Engineer: The target is a small ubiquitin-related modifier from Brassicaceae, and the binder is a nanobody.

Target sequence: MVSSSTTISVSCAPKKSRSRTPQKKITVKVKTQQGGEEDVYKIGYGTHMSRLMEAYCNNRNLEEGTVRFIFGKKQLKPRSTPAQLRMEEGDVIDIVTDQDGA

Starting nanobody: QLQLQESGPGLVKPSETLSLTCTVSGGSVSEKYVIWGWIRQPPGKGLEWIGHINSNEIIKYNPSLENRVTISVDTSKNQFSLKLSSVTAADTAVYYCARGAAKGGEFDHRGQGTLVTVSS

Folding the sequences together gives this model.
């Protein structure tokens, strides 16, 4: 075992888009329709939003086609990145879902 | 048969970083469609989820801990790790590493747990 007090500055850096590791990471909050519950994710600034969408749907046992992710006034596009959307730390994505029985 | 074993210091001083490693045997941390994560139970309280990492390397964290939590995977050692920075006495708990299916997000196996005390 290794005892360490070193703080790791970069912990997750998915290599899904042309994002560069270690790149700037951002915390994104996702508000659910069900009473305003919030999920919190950490993603790379150049990571495709499809990865977050996929993770969210998996965590909630939802079919991807039944969930819409809204940032600002528009649905997020799967290939958009936090960089392209000019997201800031702690920005919020709204969820609209029409699942039934999942 | 899958086994998860936590390791790391049992005593951590306030403001330092809590660091735990989970060694996976009988399975692979690279397995697709699974999540690897951490749970804790503070004294006198229920289980609290800390966070997990999925097979696409997306990390989900408990909102109350998000600024202090790092979860990483070392495939060469078949391990995954937790770092929790800037700890206080409120972080004293029994810590468990865990595995689950990515679909559904529930853990289906966990280690025996290790007590970490934050104290001067």
């Amino acid at each position: 075992m290794v005892s360490s007090s070193t703080t790791i500055s970069v912990s997750c850096a998915p290599k899904k888009s042309r994002s560069r590791t270690p790149q700037k990471k951002i915390t994104v909050k996702v508000k659910t329709q069900q009473g305003g519950e919030e999920d919190v994710y950490k993603i790379g600034y150049g990571t495709h939003m499809s990865r977050l969408m996929e993770a969210y749907c998996n965590n909630r046992n939802l079919e991807e086609g039944t969930v819409r992710f809204i940032f600002g006034k528009k649905q997020l596009k799967p290939r958009s990145t936090p960089a392209q959307l000019r997201m800031e730390e702690g920005d919020v994505i709204d969820i609209v879902t029409d699942q039934d029985g999942a | 048969q899958l086994q998860l074993q936590e390791s790391g210091p049992g005593l951590v001083k306030p403001s330092e970083t809590l660091s735990l490693t989970c060694t996976v045997s009988g399975g692979s941390v690279s397995e697709k469609y699974v999540i690897w994560g951490w749970i804790r139970q503070p004294p006198g309280k229920g289980l609290e989820w800390i966070g997990h990492i999925n097979s696409n390397e997306i990390i989900k964290y408990n909102p109350s801990l998000e600024n202090r939590v790092t979860i990483s995977v070392d495939t060469s050692k078949n391990q995954f790790s937790l770092k929790l920075s800037s700890v206080t006495a409120a972080d004293t708990a029994v810590y468990y590493c865990a595995r689950g299916a990515a679909k559904g997000g529930e853990f289906d196996h966990r280690g025996q747990g290790t007590l970490v005390t934050v104290s001067s």

Where is the site?

Analyst: It spans a strand carrying target V40 to I43 and a helix carrying R51, A55, N58 and N59. The nanobody's I59 and Y61, in CDR2, pair backbone to backbone with the strand, its I58 lies between strand and helix, and CDR3 reaches the helix's end. Numbering runs sequentially along each chain and follows no antibody scheme. Every structure and binding verdict here comes from computation rather than experiment.

Engineer: What does N56W/I59V do?

Analyst: This mutant is predicted to bind far worse. In the parent, meaning the best design so far, N56 touches target R51 and hydrogen-bonds to E54, while I59 pairs with target K42. The mutant cannot be placed reliably, so neither CDR2 change can be singled out.

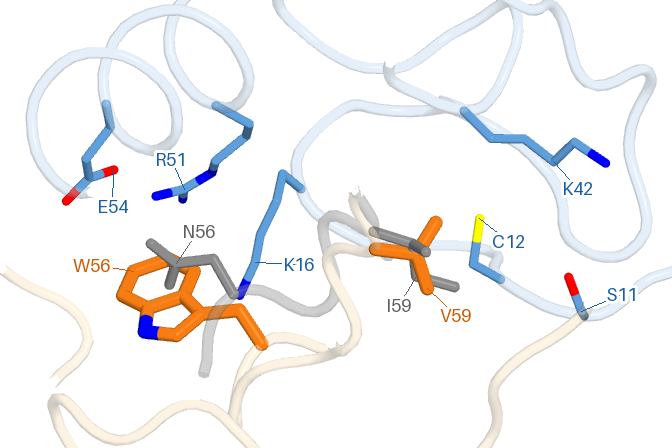
N56W/I59V is laid onto the parent's pose near target K42, R51 and E54, with old side chains gray, new ones orange and target residues blue. Throughout, dashed lines are the polar contacts of just the one model drawn; a bond that most other predictions lack is treated as absent in the text.

Engineer: And E31D/N56W?

Analyst: It is predicted to bind far better and becomes the parent. W56 rests against target R51, giving up the bond to E54, while position 31 in CDR1 has no lasting contact before or after. An aromatic ring against arginine is a plausible gain, but the previous mutant also has W56, so adding D31, keeping I59 or both must matter.

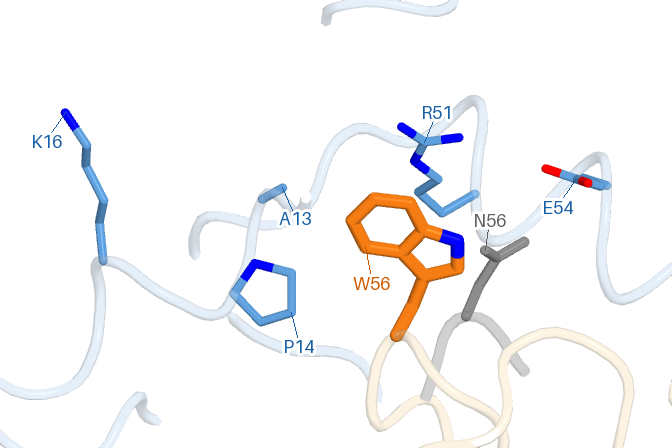
N56W is shown with target residues including R51 and E54.

Engineer: How does I58H/Y61K fare?

Analyst: By the model, it is far less likely to bind. The parent's I58 nestles among target Y41, I43, R51 and L52, and its Y61 lies against target V40 and K42. No dependable pose emerges for the mutant. More polar side chains probably suit these surfaces poorly, though either change could be responsible.

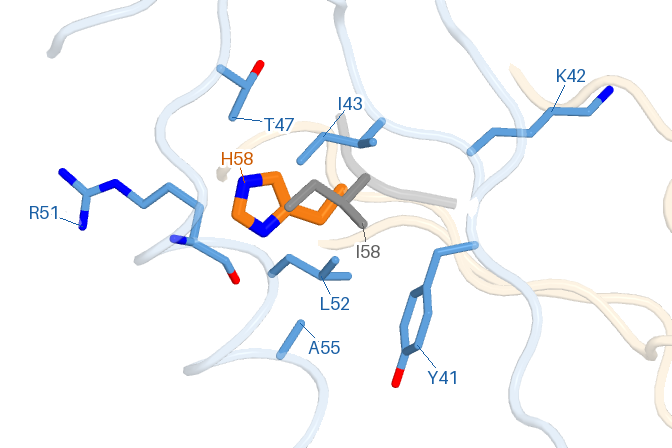
I58H is overlaid on the parent's pose among target Y41, I43, R51 and L52.

Engineer: What about K32L/W56D?

Analyst: Predicted binding is much worse. D56 loses tryptophan's contact with target R51 and forms no steady salt bridge in its place. Position 32 in CDR1 has no stable contact either way. That points toward the lost ring, although an indirect effect of L32 remains possible.

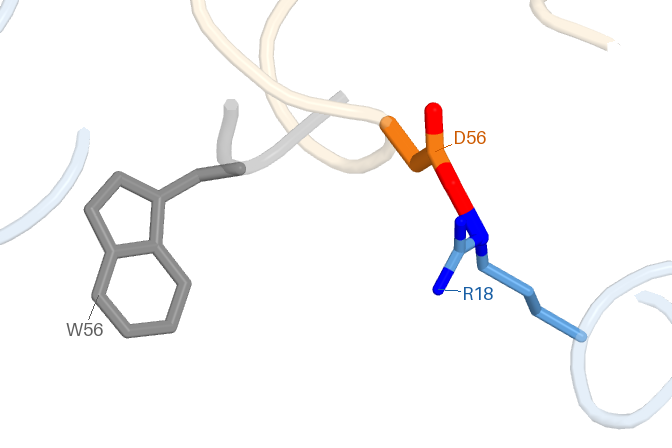
W56D is shown near target R18, with the parent laid onto the mutant's pose.

Engineer: What happens with N54Y/G104T?

Analyst: The mutant is much less likely to bind, by the model. Y54 in CDR2 leans on target A55, which N54 only grazes, but the pose moves. In CDR3, G104's backbone bond to target N58 gives way to T104 brushing target N59. Glycine may permit a backbone shape that threonine resists, or the larger Y54 may displace the nanobody.

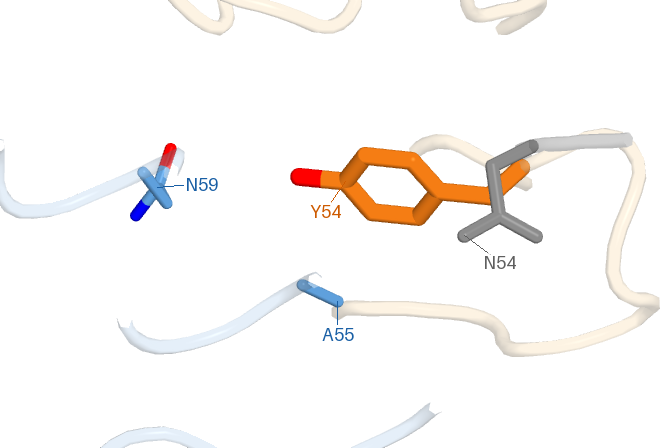
N54Y is shown beside target A55 and N59.

Engineer: And I58Y/I59E?

Analyst: That pair is predicted to bind far worse, with no trustworthy placement. In the parent, I58 sits between strand and helix, and I59 lies against target K25 and K42. Tyrosine may be too bulky for the first spot. Glutamate might seem suited to two lysines, but it favors strand geometry less than isoleucine does. The two effects cannot be separated.

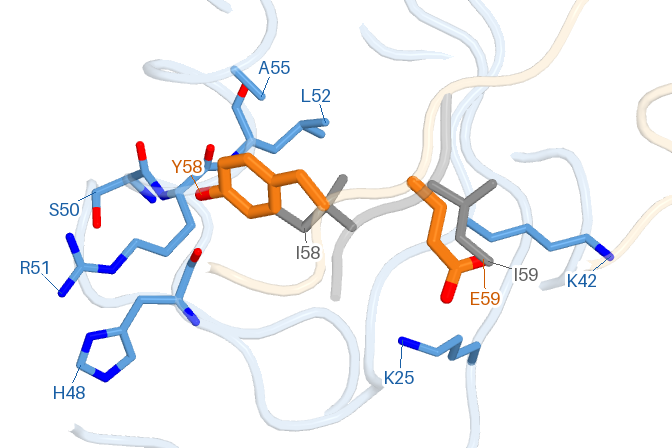
I58Y/I59E is laid onto the parent's pose near target K25, K42, R51 and A55.

Engineer: Where does W56N/K60Q land?

Analyst: Far below the parent in predicted binding. It removes the ring against target R51 and the charge of K60, a CDR2 residue that forms a salt bridge with target D39 and touches Y41 and N59. The mutant's pose is too uncertain to show which loss counts.

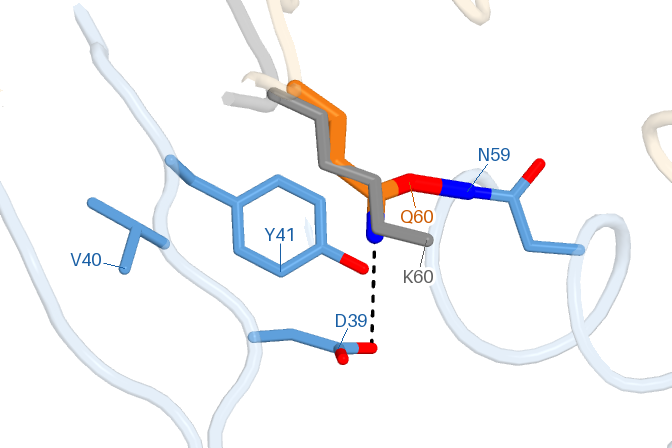
K60Q is shown with target D39, V40, Y41 and N59.

Engineer: What does H52Q/K103Q give?

Analyst: A mutant predicted to bind far worse. Position 52 in CDR2 only skims target N59 either way, while 103 in CDR3 goes from grazing target N58 to resting on N61. These contacts do not explain so large a drop.

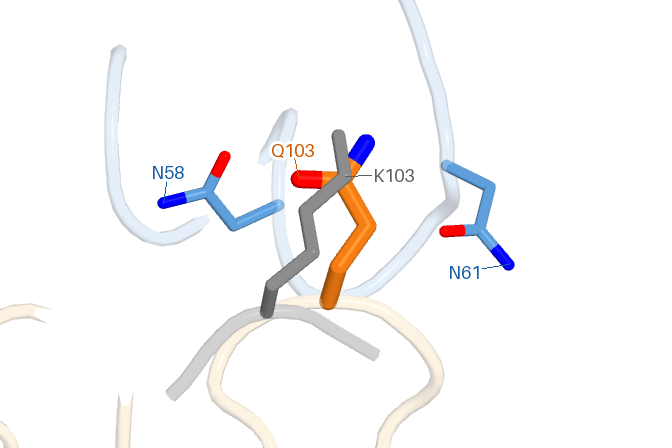
K103Q is shown beside target N58 and N61.

Engineer: How about I59V/K60D?

Analyst: The model makes it far less likely to bind and finds no convincing pose. Aspartate would put a negative charge near target D39, where K60 forms its salt bridge, and valine trims the side chain lying on target K25 and K42. Either could hurt. Both mutants containing I59V fare badly, but neither isolates it.

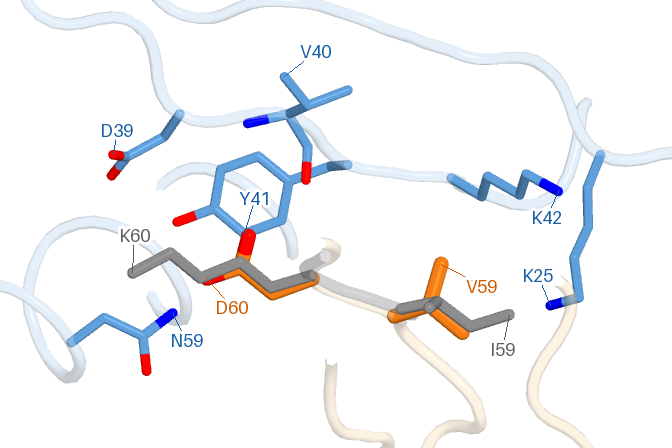
I59V/K60D is overlaid on the parent's pose near target K25, D39, Y41 and K42.

Engineer: And K60T?

Analyst: It is predicted to bind better and becomes the parent, keeping E31D/N56W. T60 gives up the salt bridge to target D39, stays against Y41 and hydrogen-bonds to N59. Meanwhile, the nanobody's K103 settles onto target N58 and N61 and bonds to the backbone of L62. The salt bridge is evidently dispensable, and the gain may come partly through CDR3.

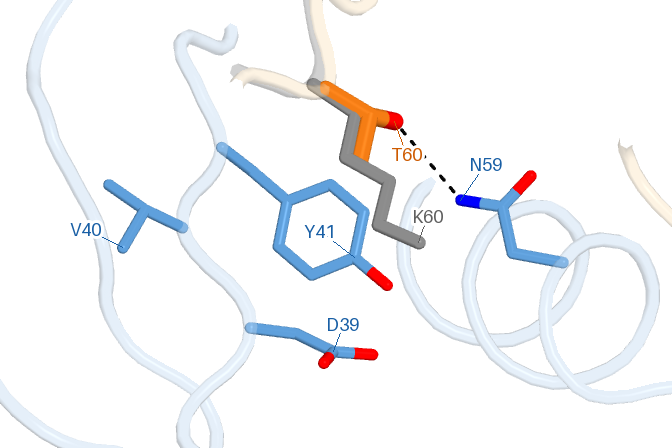
K60T is shown with target D39, V40, Y41 and N59.

Engineer: What does E57D do?

Analyst: Predicted binding is about the same, so E57 stays. Both versions of this CDR2 residue hydrogen-bond to target K25 through their backbone, which probably explains why a shorter side chain matters little.

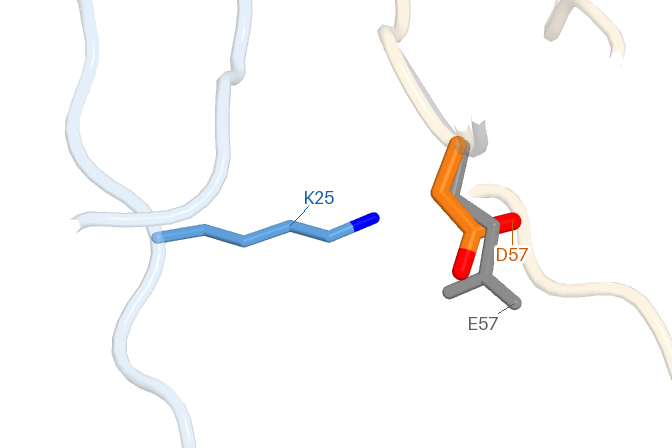
E57D is shown beside target K25.

Engineer: What about T60V?

Analyst: It is about as likely to bind, by the model, and the parent keeps T60. Valine has a similar shape and still meets target Y41, but lacks the hydroxyl that bonds to N59. The nanobody's K103 loses its contacts with target N58, N61 and L62, while its E57 gains a salt bridge to target K25. These shifts may offset each other, and the hydroxyl appears optional.

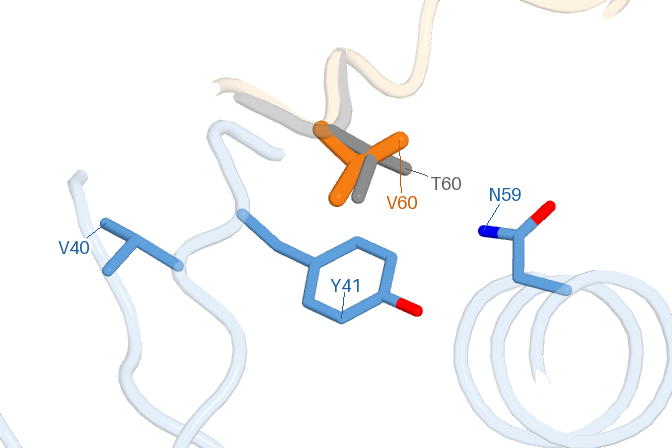
T60V is shown with target V40, Y41 and N59.

Engineer: How does K103Y fare?

Analyst: This one is predicted to bind worse. Tyrosine still lies against target N58 and N61, but exchanges lysine's hydrogen bond to the L62 backbone for one to N61. A flexible, positive side chain may suit the end of this helix better than a rigid ring.

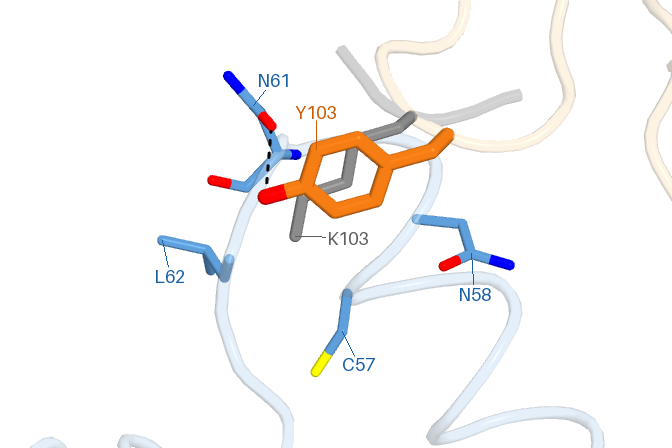
K103Y is shown with target C57, N58, N61 and L62.

Engineer: And T60R?

Analyst: The binding prediction hardly moves, so T60 remains. Arginine touches target D39, Y41 and N59 and restores the D39 salt bridge, but comes close to the target's own positive R60. The nanobody's K103 also loses contact with target N58 and L62. Gains and losses plausibly cancel.

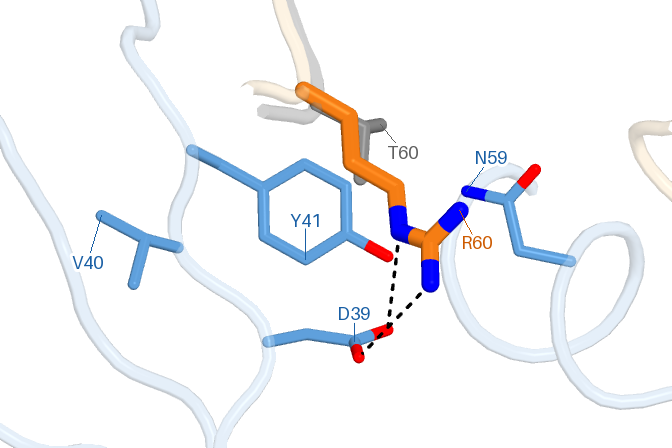
T60R is shown with target D39, V40, Y41 and N59.

Engineer: What happens with I58D?

Analyst: It is far less likely to bind, by the model. The parent's I58 fits among target Y41, I43, R51 and A55, whereas the mutant has no reliable pose. This single change isolates the position: burying a charge in that largely hydrophobic groove probably costs too much, even with target R51 nearby.

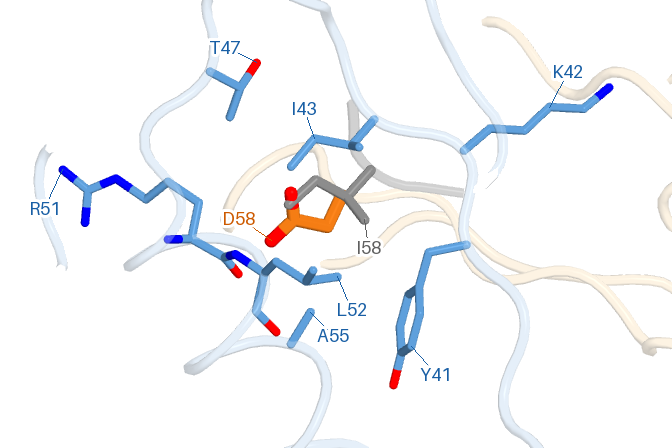
I58D is laid onto the parent's pose among target Y41, I43, R51 and A55.

Engineer: What about T60Y/K103Y?

Analyst: The mutant is predicted to bind much worse and cannot be positioned with confidence. It replaces the side chains that bond to target N59 and the L62 backbone. K103Y alone is already unfavorable, and the larger drop suggests that Y60 adds a penalty, perhaps by crowding target Y41.

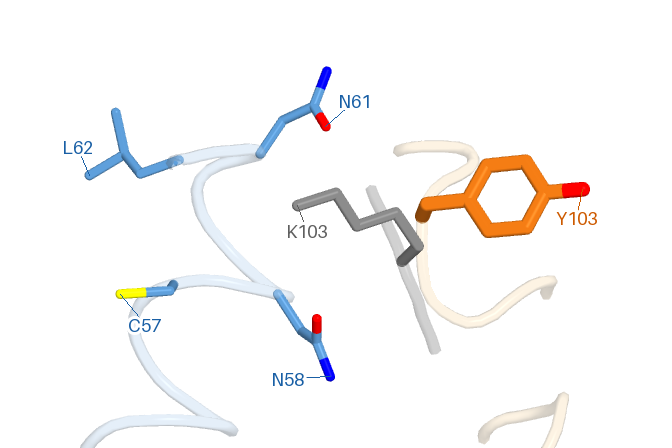
K103Y is overlaid on the parent's pose near target N58, N61 and L62.

Engineer: Which design comes out best overall?

Analyst: The one carrying E31D/N56W/K60T. It is predicted to bind far better than the start, with a confidently modelled interface.

Its sequence: QLQLQESGPGLVKPSETLSLTCTVSGGSVSDKYVIWGWIRQPPGKGLEWIGHINSWEIITYNPSLENRVTISVDTSKNQFSLKLSSVTAADTAVYYCARGAAKGGEFDHRGQGTLVTVSS

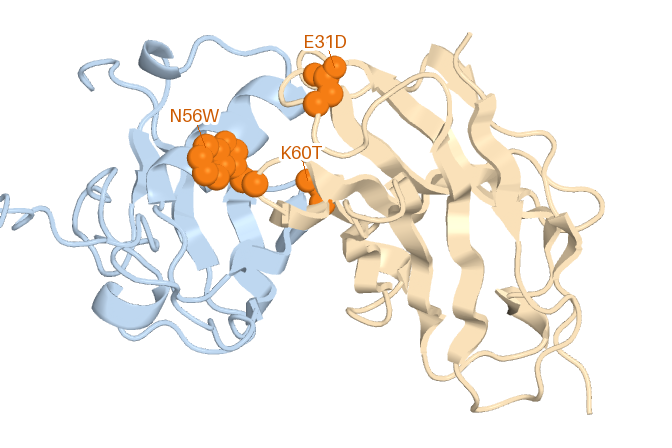
The final complex shows the target in pale blue and the nanobody in pale orange, with the E31D/N56W/K60T side chains as orange spheres.

Engineer: So what does this target want from a binder?

Analyst: The predictions favor a CDR2 that extends the target's sheet, with I59 and Y61 pairing with target K42 and V40, and hydrophobic I58 filling the groove between strand and helix. They favor tryptophan at 56 against target R51, though that change is never isolated. At binder position 60, threonine improves on lysine, and valine and arginine do about as well as threonine, all touching target Y41. Binder position 57 accepts either acidic residue.

At the helix's end, the favored design keeps H52 bonded to target N59, K103 reaching the target's L62 backbone, and G104 paired with target N58. Framework P63 touches target V40, and framework N67, V69 and T70 bond to target K42, though no mutant tests them.

The predictions argue most directly against aspartate at binder position 58 and tyrosine at 103. On the weaker evidence of paired changes, they also discourage rings at 58, aspartate, glutamine or tyrosine at 60, and replacing H52, N54, W56, I59, Y61 or G104.